# A nanobody interface with ribosomal protein eL31

The target is large ribosomal subunit protein eL31 from *Picrophilus torridus*: MADEENTTEILLSVSLRKARFSSKSRRADTSIKMLKDAVARYTKSDRDRIWVDNKVNELIWSRGRRKVPTRVNIKVIKLEDGTSEIILP

The starting nanobody, numbered sequentially rather than by an antibody scheme: EVQLVESGGGVVQPGGSLRLSCAASGFSISDNLVSWVRQAPGKGPEWVSSIDAGLDILMYADSVKGRFTISRDNSKNTLYLQMNSLRPEDTALYYCAKDAGEPGHLHRSSQGTLVTVSS

A model of the two together, with the target as the first chain:
Amino acid sequence: MADEENTTEILLSVSLRKARFSSKSRRADTSIKMLKDAVARYTKSDRDRIWVDNKVNELIWSRGRRKVPTRVNIKVIKLEDGTSEIILP
Amino acid sequence: EVQLVESGGGVVQPGGSLRLSCAASGFSISDNLVSWVRQAPGKGPEWVSSIDAGLDILMYADSVKGRFTISRDNSKNTLYLQMNSLRPEDTALYYCAKDAGEPGHLHRSSQGTLVTVSS
């Protein structure tokens, strides 16, 4: 990743296929964890300061017991206070 | 010995398309983070896109969103960058890099392939 000059926004496309191996009740939680892990790893963000926007949560938790998406596209915005937000592109 | 050989560059008109290839030897692209980086004349290197094949994660700089697509062919140990809707500001030397590293630690170990977008 480029340093400060290219700091504003990064687009990630993350496979959620492995979440299907969790029980149905844990798949959405596993998916959110996978997104946070990817963001922390590739944007060098502090995991405790990663916020998941409600629309991303709604996408993953949508309509009860449906399978989670096999792949999700997200955008990461690093804020000046050190918080990283995961939003829809 | 780790080697990366880029190809597919050339001269193209604005709005055109090119597909770059990066043939890797000495390591498996399926097990490593591999990136495309570009350097325009007189400027520093700019990260463009990365793929982590093991975790199946694709990454793009916002400046190329919706226009560039990173992909791979494991049987050929080759990384690709499909570039569509090219603009004059995409003119640069494009090269691939293993282990994208930390920001500011991009090491060019290859010659790259020149892309010129010009009318």

Every structure and binding outcome here is a computer prediction, not a measurement.

## CDR2 and the target's strand

The binder's Leu55 grazes target Ser15, Arg41 and Tyr42, while its Ile57 rests against target Val14 and Tyr42. How does p.Leu55Tyr + p.Ile57Thr alter recognition of the target?

Predicted recognition worsens relative to the starting design, which remains our baseline. The mutant cannot be placed reliably on the target. Threonine may offer too little nonpolar surface here, but the two replacements cannot be judged separately.

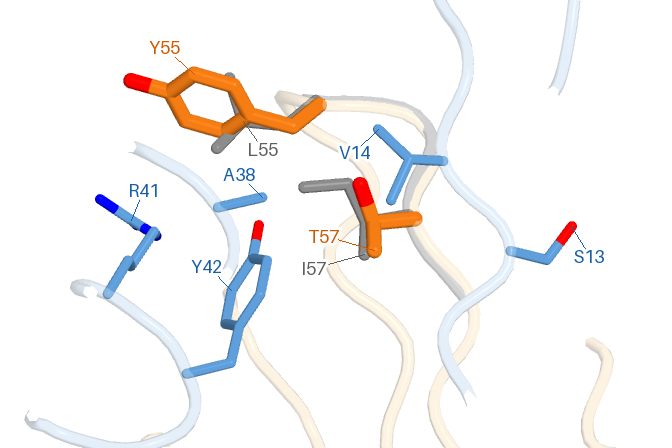
Binder replacements p.Leu55Tyr + p.Ile57Thr near target Val14, Arg41 and Tyr42, with old side chains gray, new ones orange and target residues blue. Here and below, any dashes link polar atoms that lie close in one sampled model; the text counts only contacts that most of the models share.

Binder Ile57 lies against target Val14 and Tyr42, whereas Pro103, in the binder's CDR3 loop, has no consistent partner. Does p.Ile57Val + p.Pro103Asp weaken binding?

Yes, predicted binding falls sharply, and no dependable arrangement emerges. Trimming a hydrophobic side chain could be responsible, as could exchanging a rigid proline for a charged residue.

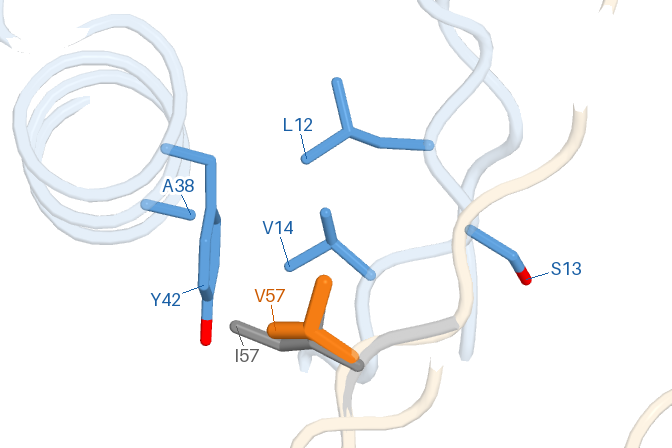
Binder replacement p.Ile57Val with target Leu12, Val14 and Tyr42.

Binder Asp56 and Leu58 make backbone hydrogen bonds with target Ser15 and Ser13, respectively. Asp56 also forms salt bridges with target Arg17 and Arg71. What verdict would you give p.Asp56Tyr + p.Leu58Thr?

Very unfavourable: computed binding drops steeply, leaving the binder's position uncertain. Tyrosine cannot form those salt bridges, and threonine covers less of the strand than leucine, so both may contribute.

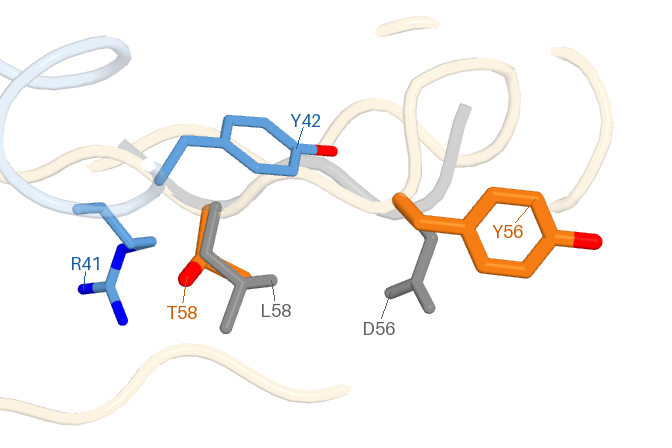
Binder replacements p.Asp56Tyr + p.Leu58Thr with target Arg41 and Tyr42, the old binder overlaid on the new pose.

## The loops around the target's helix

Binder Pro103 has no lasting contact with the target. Which word describes the binding consequence of p.Pro103Phe?

Decline, and a large one in the prediction. No trustworthy complex results, and the old contacts do not explain why. Perhaps the loop cannot accommodate a bulky aromatic ring.

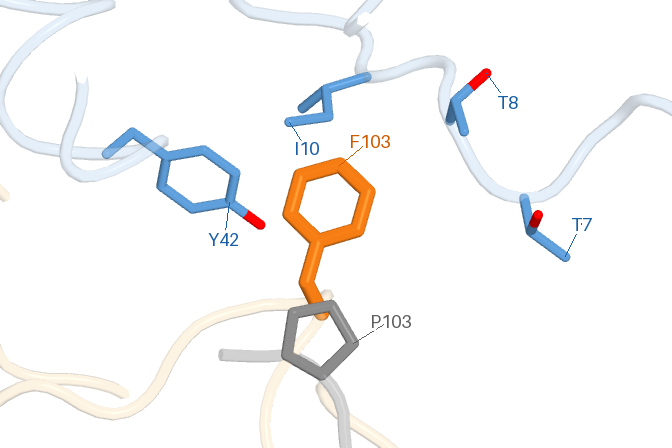
Binder replacement p.Pro103Phe, in overlay, with target Thr8, Ile10 and Tyr42.

Binder Leu55 only brushes target Ser15, Arg41 and Tyr42, and binder Pro103 still lacks a partner. How does p.Leu55Tyr + p.Pro103Leu alter recognition?

Modelled recognition improves, and this mutant becomes the baseline. Tyr55 lies against target Arg41, while Leu103 just reaches target Ile10 and Tyr42. An aromatic face suits arginine's long side chain, and flexible leucine may fit where phenylalanine does not, though neither replacement can claim the gain alone.

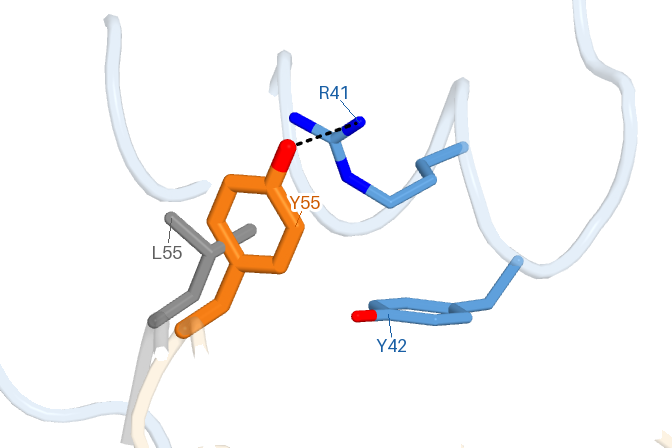
Binder replacement p.Leu55Tyr with target Arg41 and Tyr42.

In this baseline, binder Ile57 leans on target Tyr42. Does p.Ile57Thr by itself weaken binding?

Yes, the predicted loss is large, and the binder finds no convincing placement. Both side chains are branched, but threonine is smaller and carries a hydroxyl. With these neighbours, the position appears to need isoleucine's hydrophobic bulk.

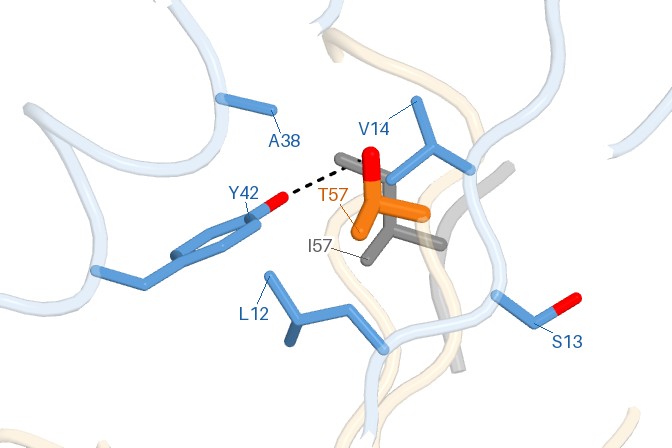
Binder replacement p.Ile57Thr with target Val14, Ala38 and Tyr42.

Binder Tyr55, Ile57 and Glu102 meet target Arg41, Tyr42 and Lys44, respectively, and binder Leu103 skims target Ile10 and Tyr42. What is your verdict on p.Tyr55Arg + p.Ile57Thr + p.Glu102Pro + p.Leu103Gly?

Unfavourable: expected binding goes far down, with no reliable structure to inspect. Arg55 could repel target Arg41, and the set includes the threonine that is costly alone on this baseline.

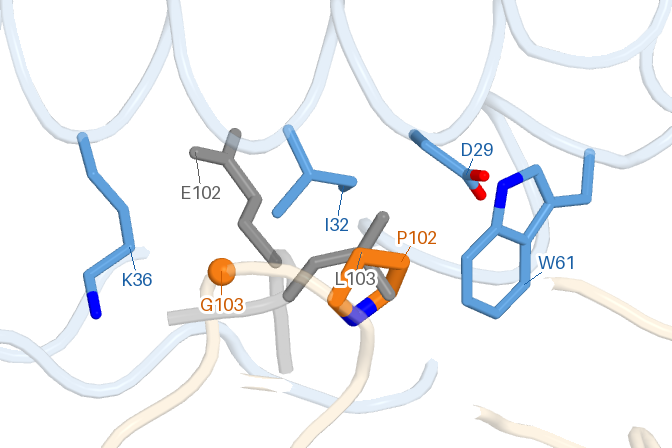
Binder replacements p.Glu102Pro + p.Leu103Gly, in overlay, with target Asp29, Ile32, Lys36 and Trp61.

Binder Ala53 has no regular partner, and its neighbour Gly54 grazes target Lys18. Binder Tyr55 meets target Arg41, while binder Leu103 brushes target Ile10 and Tyr42. What follows from p.Ala53Gly + p.Gly54Val + p.Tyr55Phe + p.Leu103Asp?

Decline, predicted to be severe. The complex is too uncertain to read. Valine may strain a turn built around glycine, or aspartate may suit its nonpolar surroundings poorly.

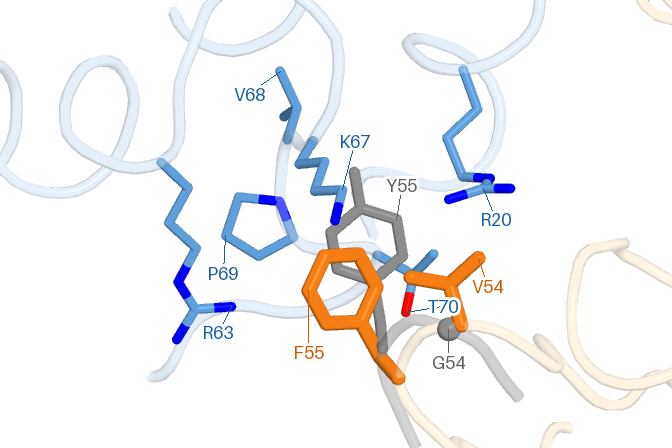
Binder replacements p.Gly54Val + p.Tyr55Phe, in overlay, with target Arg20, Arg63, Val68 and Pro69.

Binder Asp52 hydrogen-bonds to target Tyr42, which binder Ile57 also touches. Binder Tyr55 and Leu58 meet target Arg41 and Ser13. How does p.Asp52Val + p.Tyr55Leu + p.Ile57Trp + p.Leu58Trp change recognition?

Computed recognition becomes much worse, without a credible binding position. Valine cannot supply aspartate's side-chain hydrogen bond, and adjacent tryptophans may crowd the surface between helix and strand.

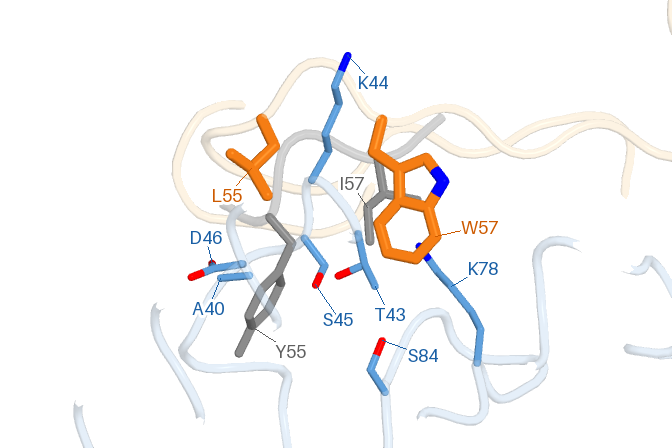
Binder replacements p.Tyr55Leu + p.Ile57Trp, in overlay, with target Thr43, Lys44, Asp46 and Lys78.

## Between strand and helix

Binder Leu58 pairs with target Ser13, and binder Met59 spans target Leu12 and Tyr42. In CDR3, Glu102 meets target Lys44, and Leu103 skims target Ile10 and Tyr42. Does p.Leu58Tyr + p.Met59Ile + p.Glu102Asp + p.Leu103Ile weaken binding?

Probably, according to the prediction, so the baseline stays. Tyr58 keeps the backbone bond and reaches target Arg71, Ile103 settles against target Tyr42, and binder Asp52 gains a salt bridge to target Arg41. However, Ile59 exchanges target Leu12 for Ile10, and the shorter Asp102 hardly reaches target Lys44. Those losses may outweigh the additions.

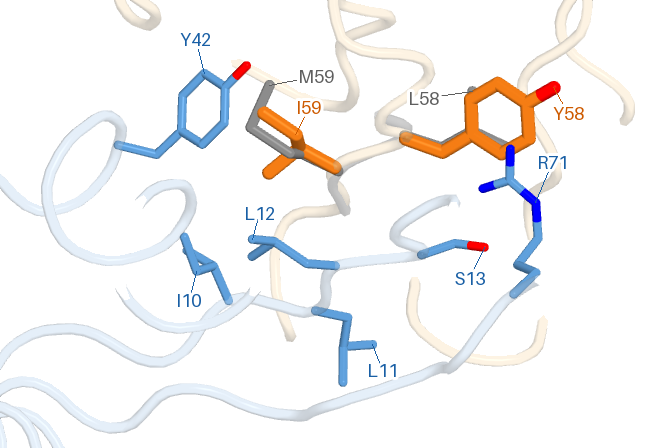
Binder replacements p.Leu58Tyr + p.Met59Ile with target Ile10, Leu12, Ser13, Tyr42 and Arg71.

Binder Leu103 makes only glancing contact with target Ile10 and Tyr42. What verdict does p.Leu103Asp deserve?

Unfavourable: predicted binding goes down. Asp103 finds no stable partner. Elsewhere, binder Lys65 gains contact with target Pro89, and binder Asp62 stops resting against target Glu9. Even a light hydrophobic touch seems more useful here than an unpaired charge.

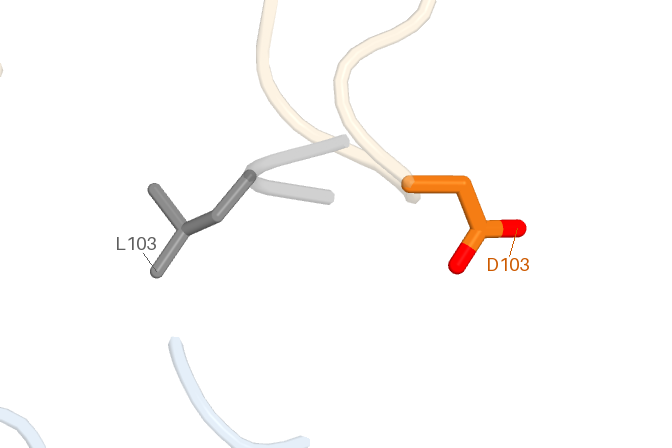
Binder replacement p.Leu103Asp, in overlay, with no target residue near enough to draw.

Binder Gly54 brushes target Lys18, while binder Met59 lies across target Leu12 and Tyr42. What effect has p.Gly54Glu + p.Met59Val?

None: modelled binding is about the same, and the baseline is kept. The binder shifts, its Glu54 and Asp52 forming salt bridges with target Arg41. Val59 retains only target Tyr42, Asp52 leaves that ring, and binder Asp56 loses its backbone bond to target Ser15. The gains and losses plausibly cancel.

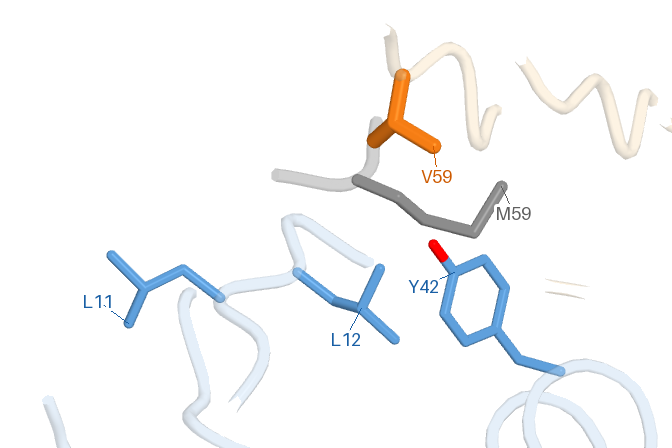
Binder replacement p.Met59Val with target Leu11, Leu12 and Tyr42.

Neither Ala53 nor Gly101 of the binder touches the target consistently. How does p.Ala53Gly + p.Gly101Leu alter recognition?

Predicted recognition is essentially unchanged, and the pair is not adopted. Leu101 grazes target Glu4 and Tyr42, and the binder moves so that its Trp47 and Ala61 meet target Glu5. These contacts near the target's N-terminus apparently add little.

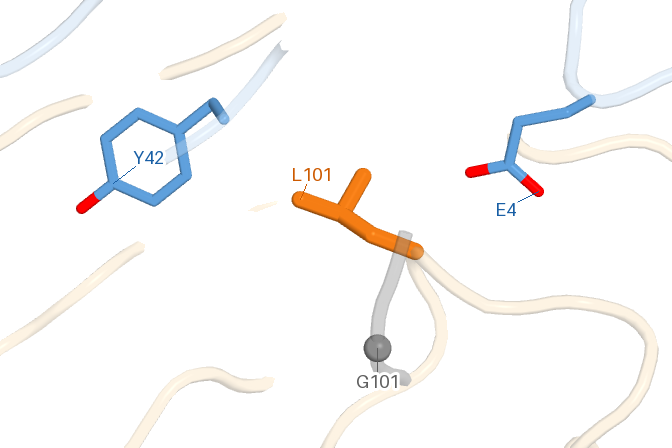
Binder replacement p.Gly101Leu, in overlay, with target Glu4 and Tyr42.

Along the binder, Asp56 bonds to target Ser15 and Arg71, Ile57 meets target Tyr42, Leu58 pairs with target Ser13, and Met59 covers target Leu12 and Tyr42. Does p.Asp56Tyr + p.Ile57Asn + p.Leu58Thr + p.Met59Phe weaken binding?

Yes, it is predicted to weaken greatly, and the binder's placement is unresolved. Removing a salt bridge while reshaping the adjacent hydrophobic surface probably disturbs too much of this central stretch.

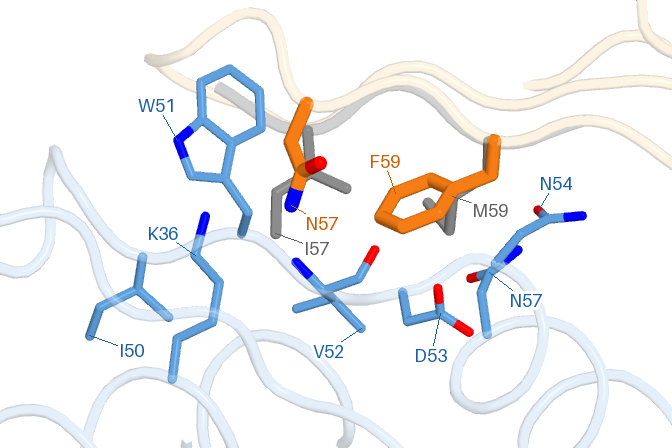
Binder replacements p.Ile57Asn + p.Met59Phe, in overlay, with target Lys36, Ile50, Trp51 and Val52.

## CDR2 and CDR3 beside target Tyr42

Binder Gly54 skims target Lys18, and binder Ile57 rests on target Tyr42. In CDR3, Gly101 has no regular partner and Glu102 meets target Lys44. What verdict would you give p.Gly54Ala + p.Ile57Thr + p.Gly101Leu + p.Glu102Pro?

Favourable: computed binding goes up, and all four replacements enter the baseline. Ala54 touches target Arg41 and makes a backbone hydrogen bond with target Tyr42. Thr57 both touches and hydrogen-bonds to that tyrosine. Leu101 covers target Tyr42 and Lys44, and Pro102 sits against target Ile10. The backbone bond to target Ser15 passes from binder Asp56 to Tyr55.

Threonine, costly alone, is thus accommodated in this company, perhaps because the altered loops give its hydroxyl a partner and supply packing elsewhere. The credit belongs to the combination.

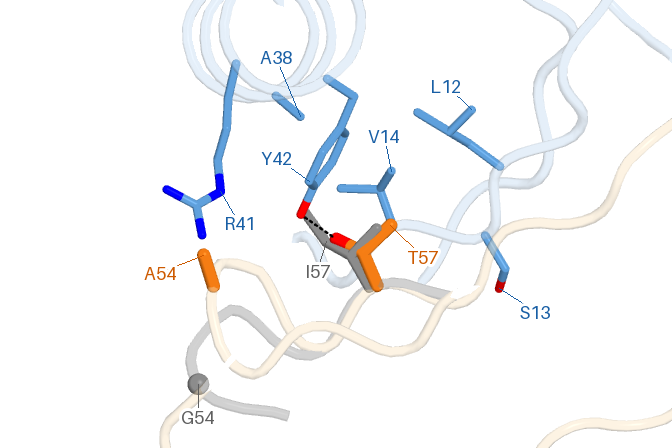
Binder replacements p.Gly54Ala + p.Ile57Thr with target Val14, Ala38, Arg41 and Tyr42.

Binder Pro102 now rests against target Ile10. Which verdict sums up p.Pro102Met?

Decline, and a steep one in predicted binding, with no well-defined complex. Methionine is also hydrophobic, so the loss suggests that proline's compact shape or backbone restraint matters in this loop.

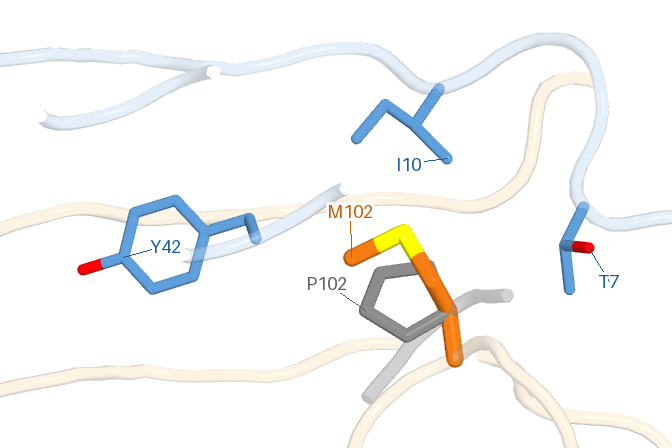
Binder replacement p.Pro102Met with target Thr7, Ile10 and Tyr42.

Binder Leu33 touches target Tyr42, while binder Ala54 meets target Arg41 and has a backbone hydrogen bond with that same tyrosine. How does p.Leu33Tyr + p.Ala54Glu affect recognition?

Modelled recognition worsens. Tyr33 still meets target Tyr42 and Glu54 meets target Arg41, but without a salt bridge, and the backbone bond disappears. Binder Leu101 also leaves target Tyr42. The larger side chains may upset the fit around the helix, despite added contacts along the strand.

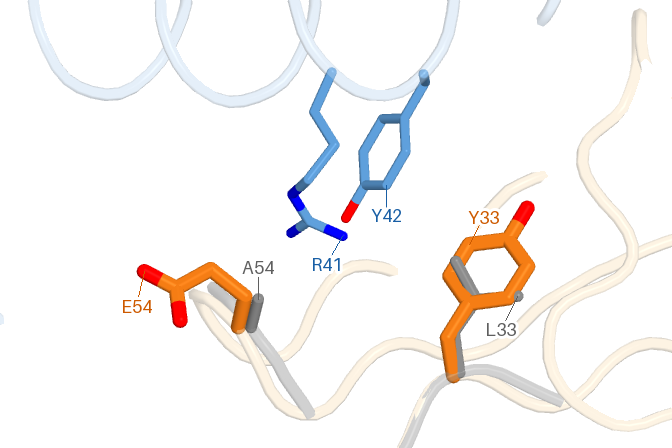
Binder replacements p.Leu33Tyr + p.Ala54Glu with target Arg41 and Tyr42.

Binder Ala53 still makes no persistent contact. Does p.Ala53Gly alone weaken binding?

No, it strengthens predicted binding and joins the baseline. Gly53 has no partner either, so direct contact cannot explain this. Binder Tyr55, Asp56 and Leu58 gain packing against target Arg41, Ser15 and Ser13, respectively. Meanwhile binder Asp52 loses its salt bridge to target Arg41, and binder Ala54 its helix contacts. Glycine may let this version of the loop settle more comfortably.

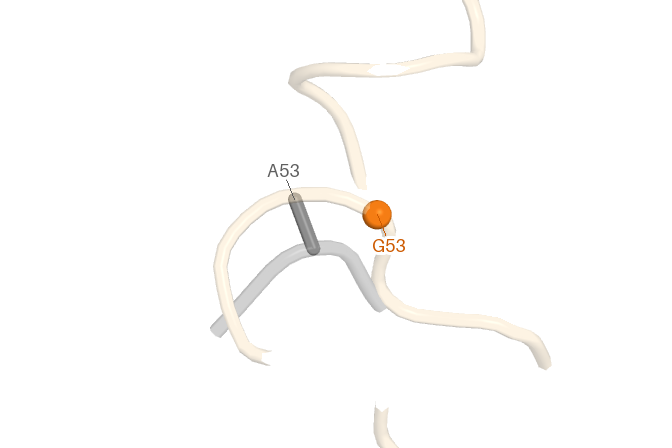
Binder replacement p.Ala53Gly, with no target residue near enough to draw.

With Gly53 in place, binder Pro102 still lies against target Ile10. What is your verdict on p.Pro102Met in this setting?

Strongly unfavourable: expected binding again falls a long way, and the binder cannot be positioned with confidence. The repeat supports the inference that proline holds this CDR3 in a useful shape.

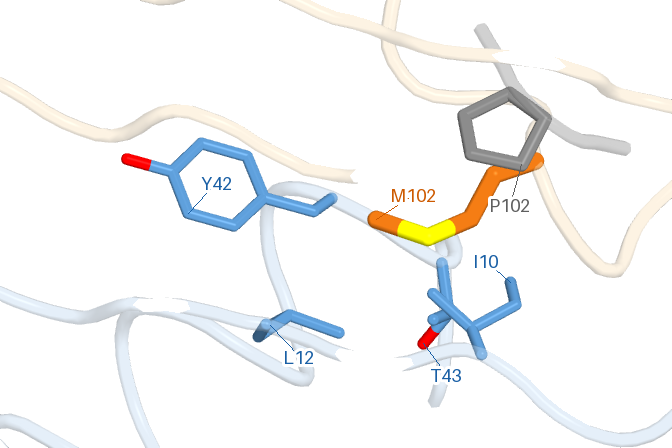
Binder replacement p.Pro102Met with target Ile10, Leu12, Tyr42 and Thr43.

## The whole interface

The best design of the series carries p.Ala53Gly + p.Gly54Ala + p.Leu55Tyr + p.Ile57Thr + p.Gly101Leu + p.Glu102Pro + p.Pro103Leu. It is predicted to bind far better than the start, through a confidently modelled interface.

Its sequence is: EVQLVESGGGVVQPGGSLRLSCAASGFSISDNLVSWVRQAPGKGPEWVSSIDGAYDTLMYADSVKGRFTISRDNSKNTLYLQMNSLRPEDTALYYCAKDALPLGHLHRSSQGTLVTVSS

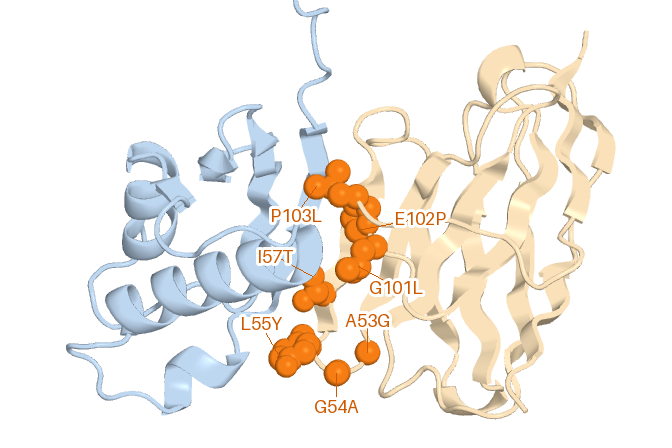
The whole final complex, with the target pale blue, the binder pale orange and side chains that differ from the start as orange spheres.

So what does this target want? The predictions favour surrounding target Tyr42 with aliphatic side chains, here binder Leu33, Met59 and Leu101, plus a hydrogen bond from binder Asp52. They also favour backbone pairing of binder Leu58 and Tyr60 with target Ser13 and Leu11, an acidic residue at binder position 56 facing target Arg71, and a tyrosine at 55 against target Arg41.

In the binder's loops, the preferred combination has glycine at 53, proline at 102 against target Ile10, and leucine at 103. Position 57 depends on context: threonine fares well only alongside the accompanying changes at 54, 101 and 102, and isoleucine is otherwise the safer choice.

The predictions argue against methionine at binder position 102 and against phenylalanine or aspartate at 103. Less specifically, since those replacements come in groups, they discourage enlarging positions 33 and 54 together or rewriting several residues of the binder's 56 to 59 stretch at once.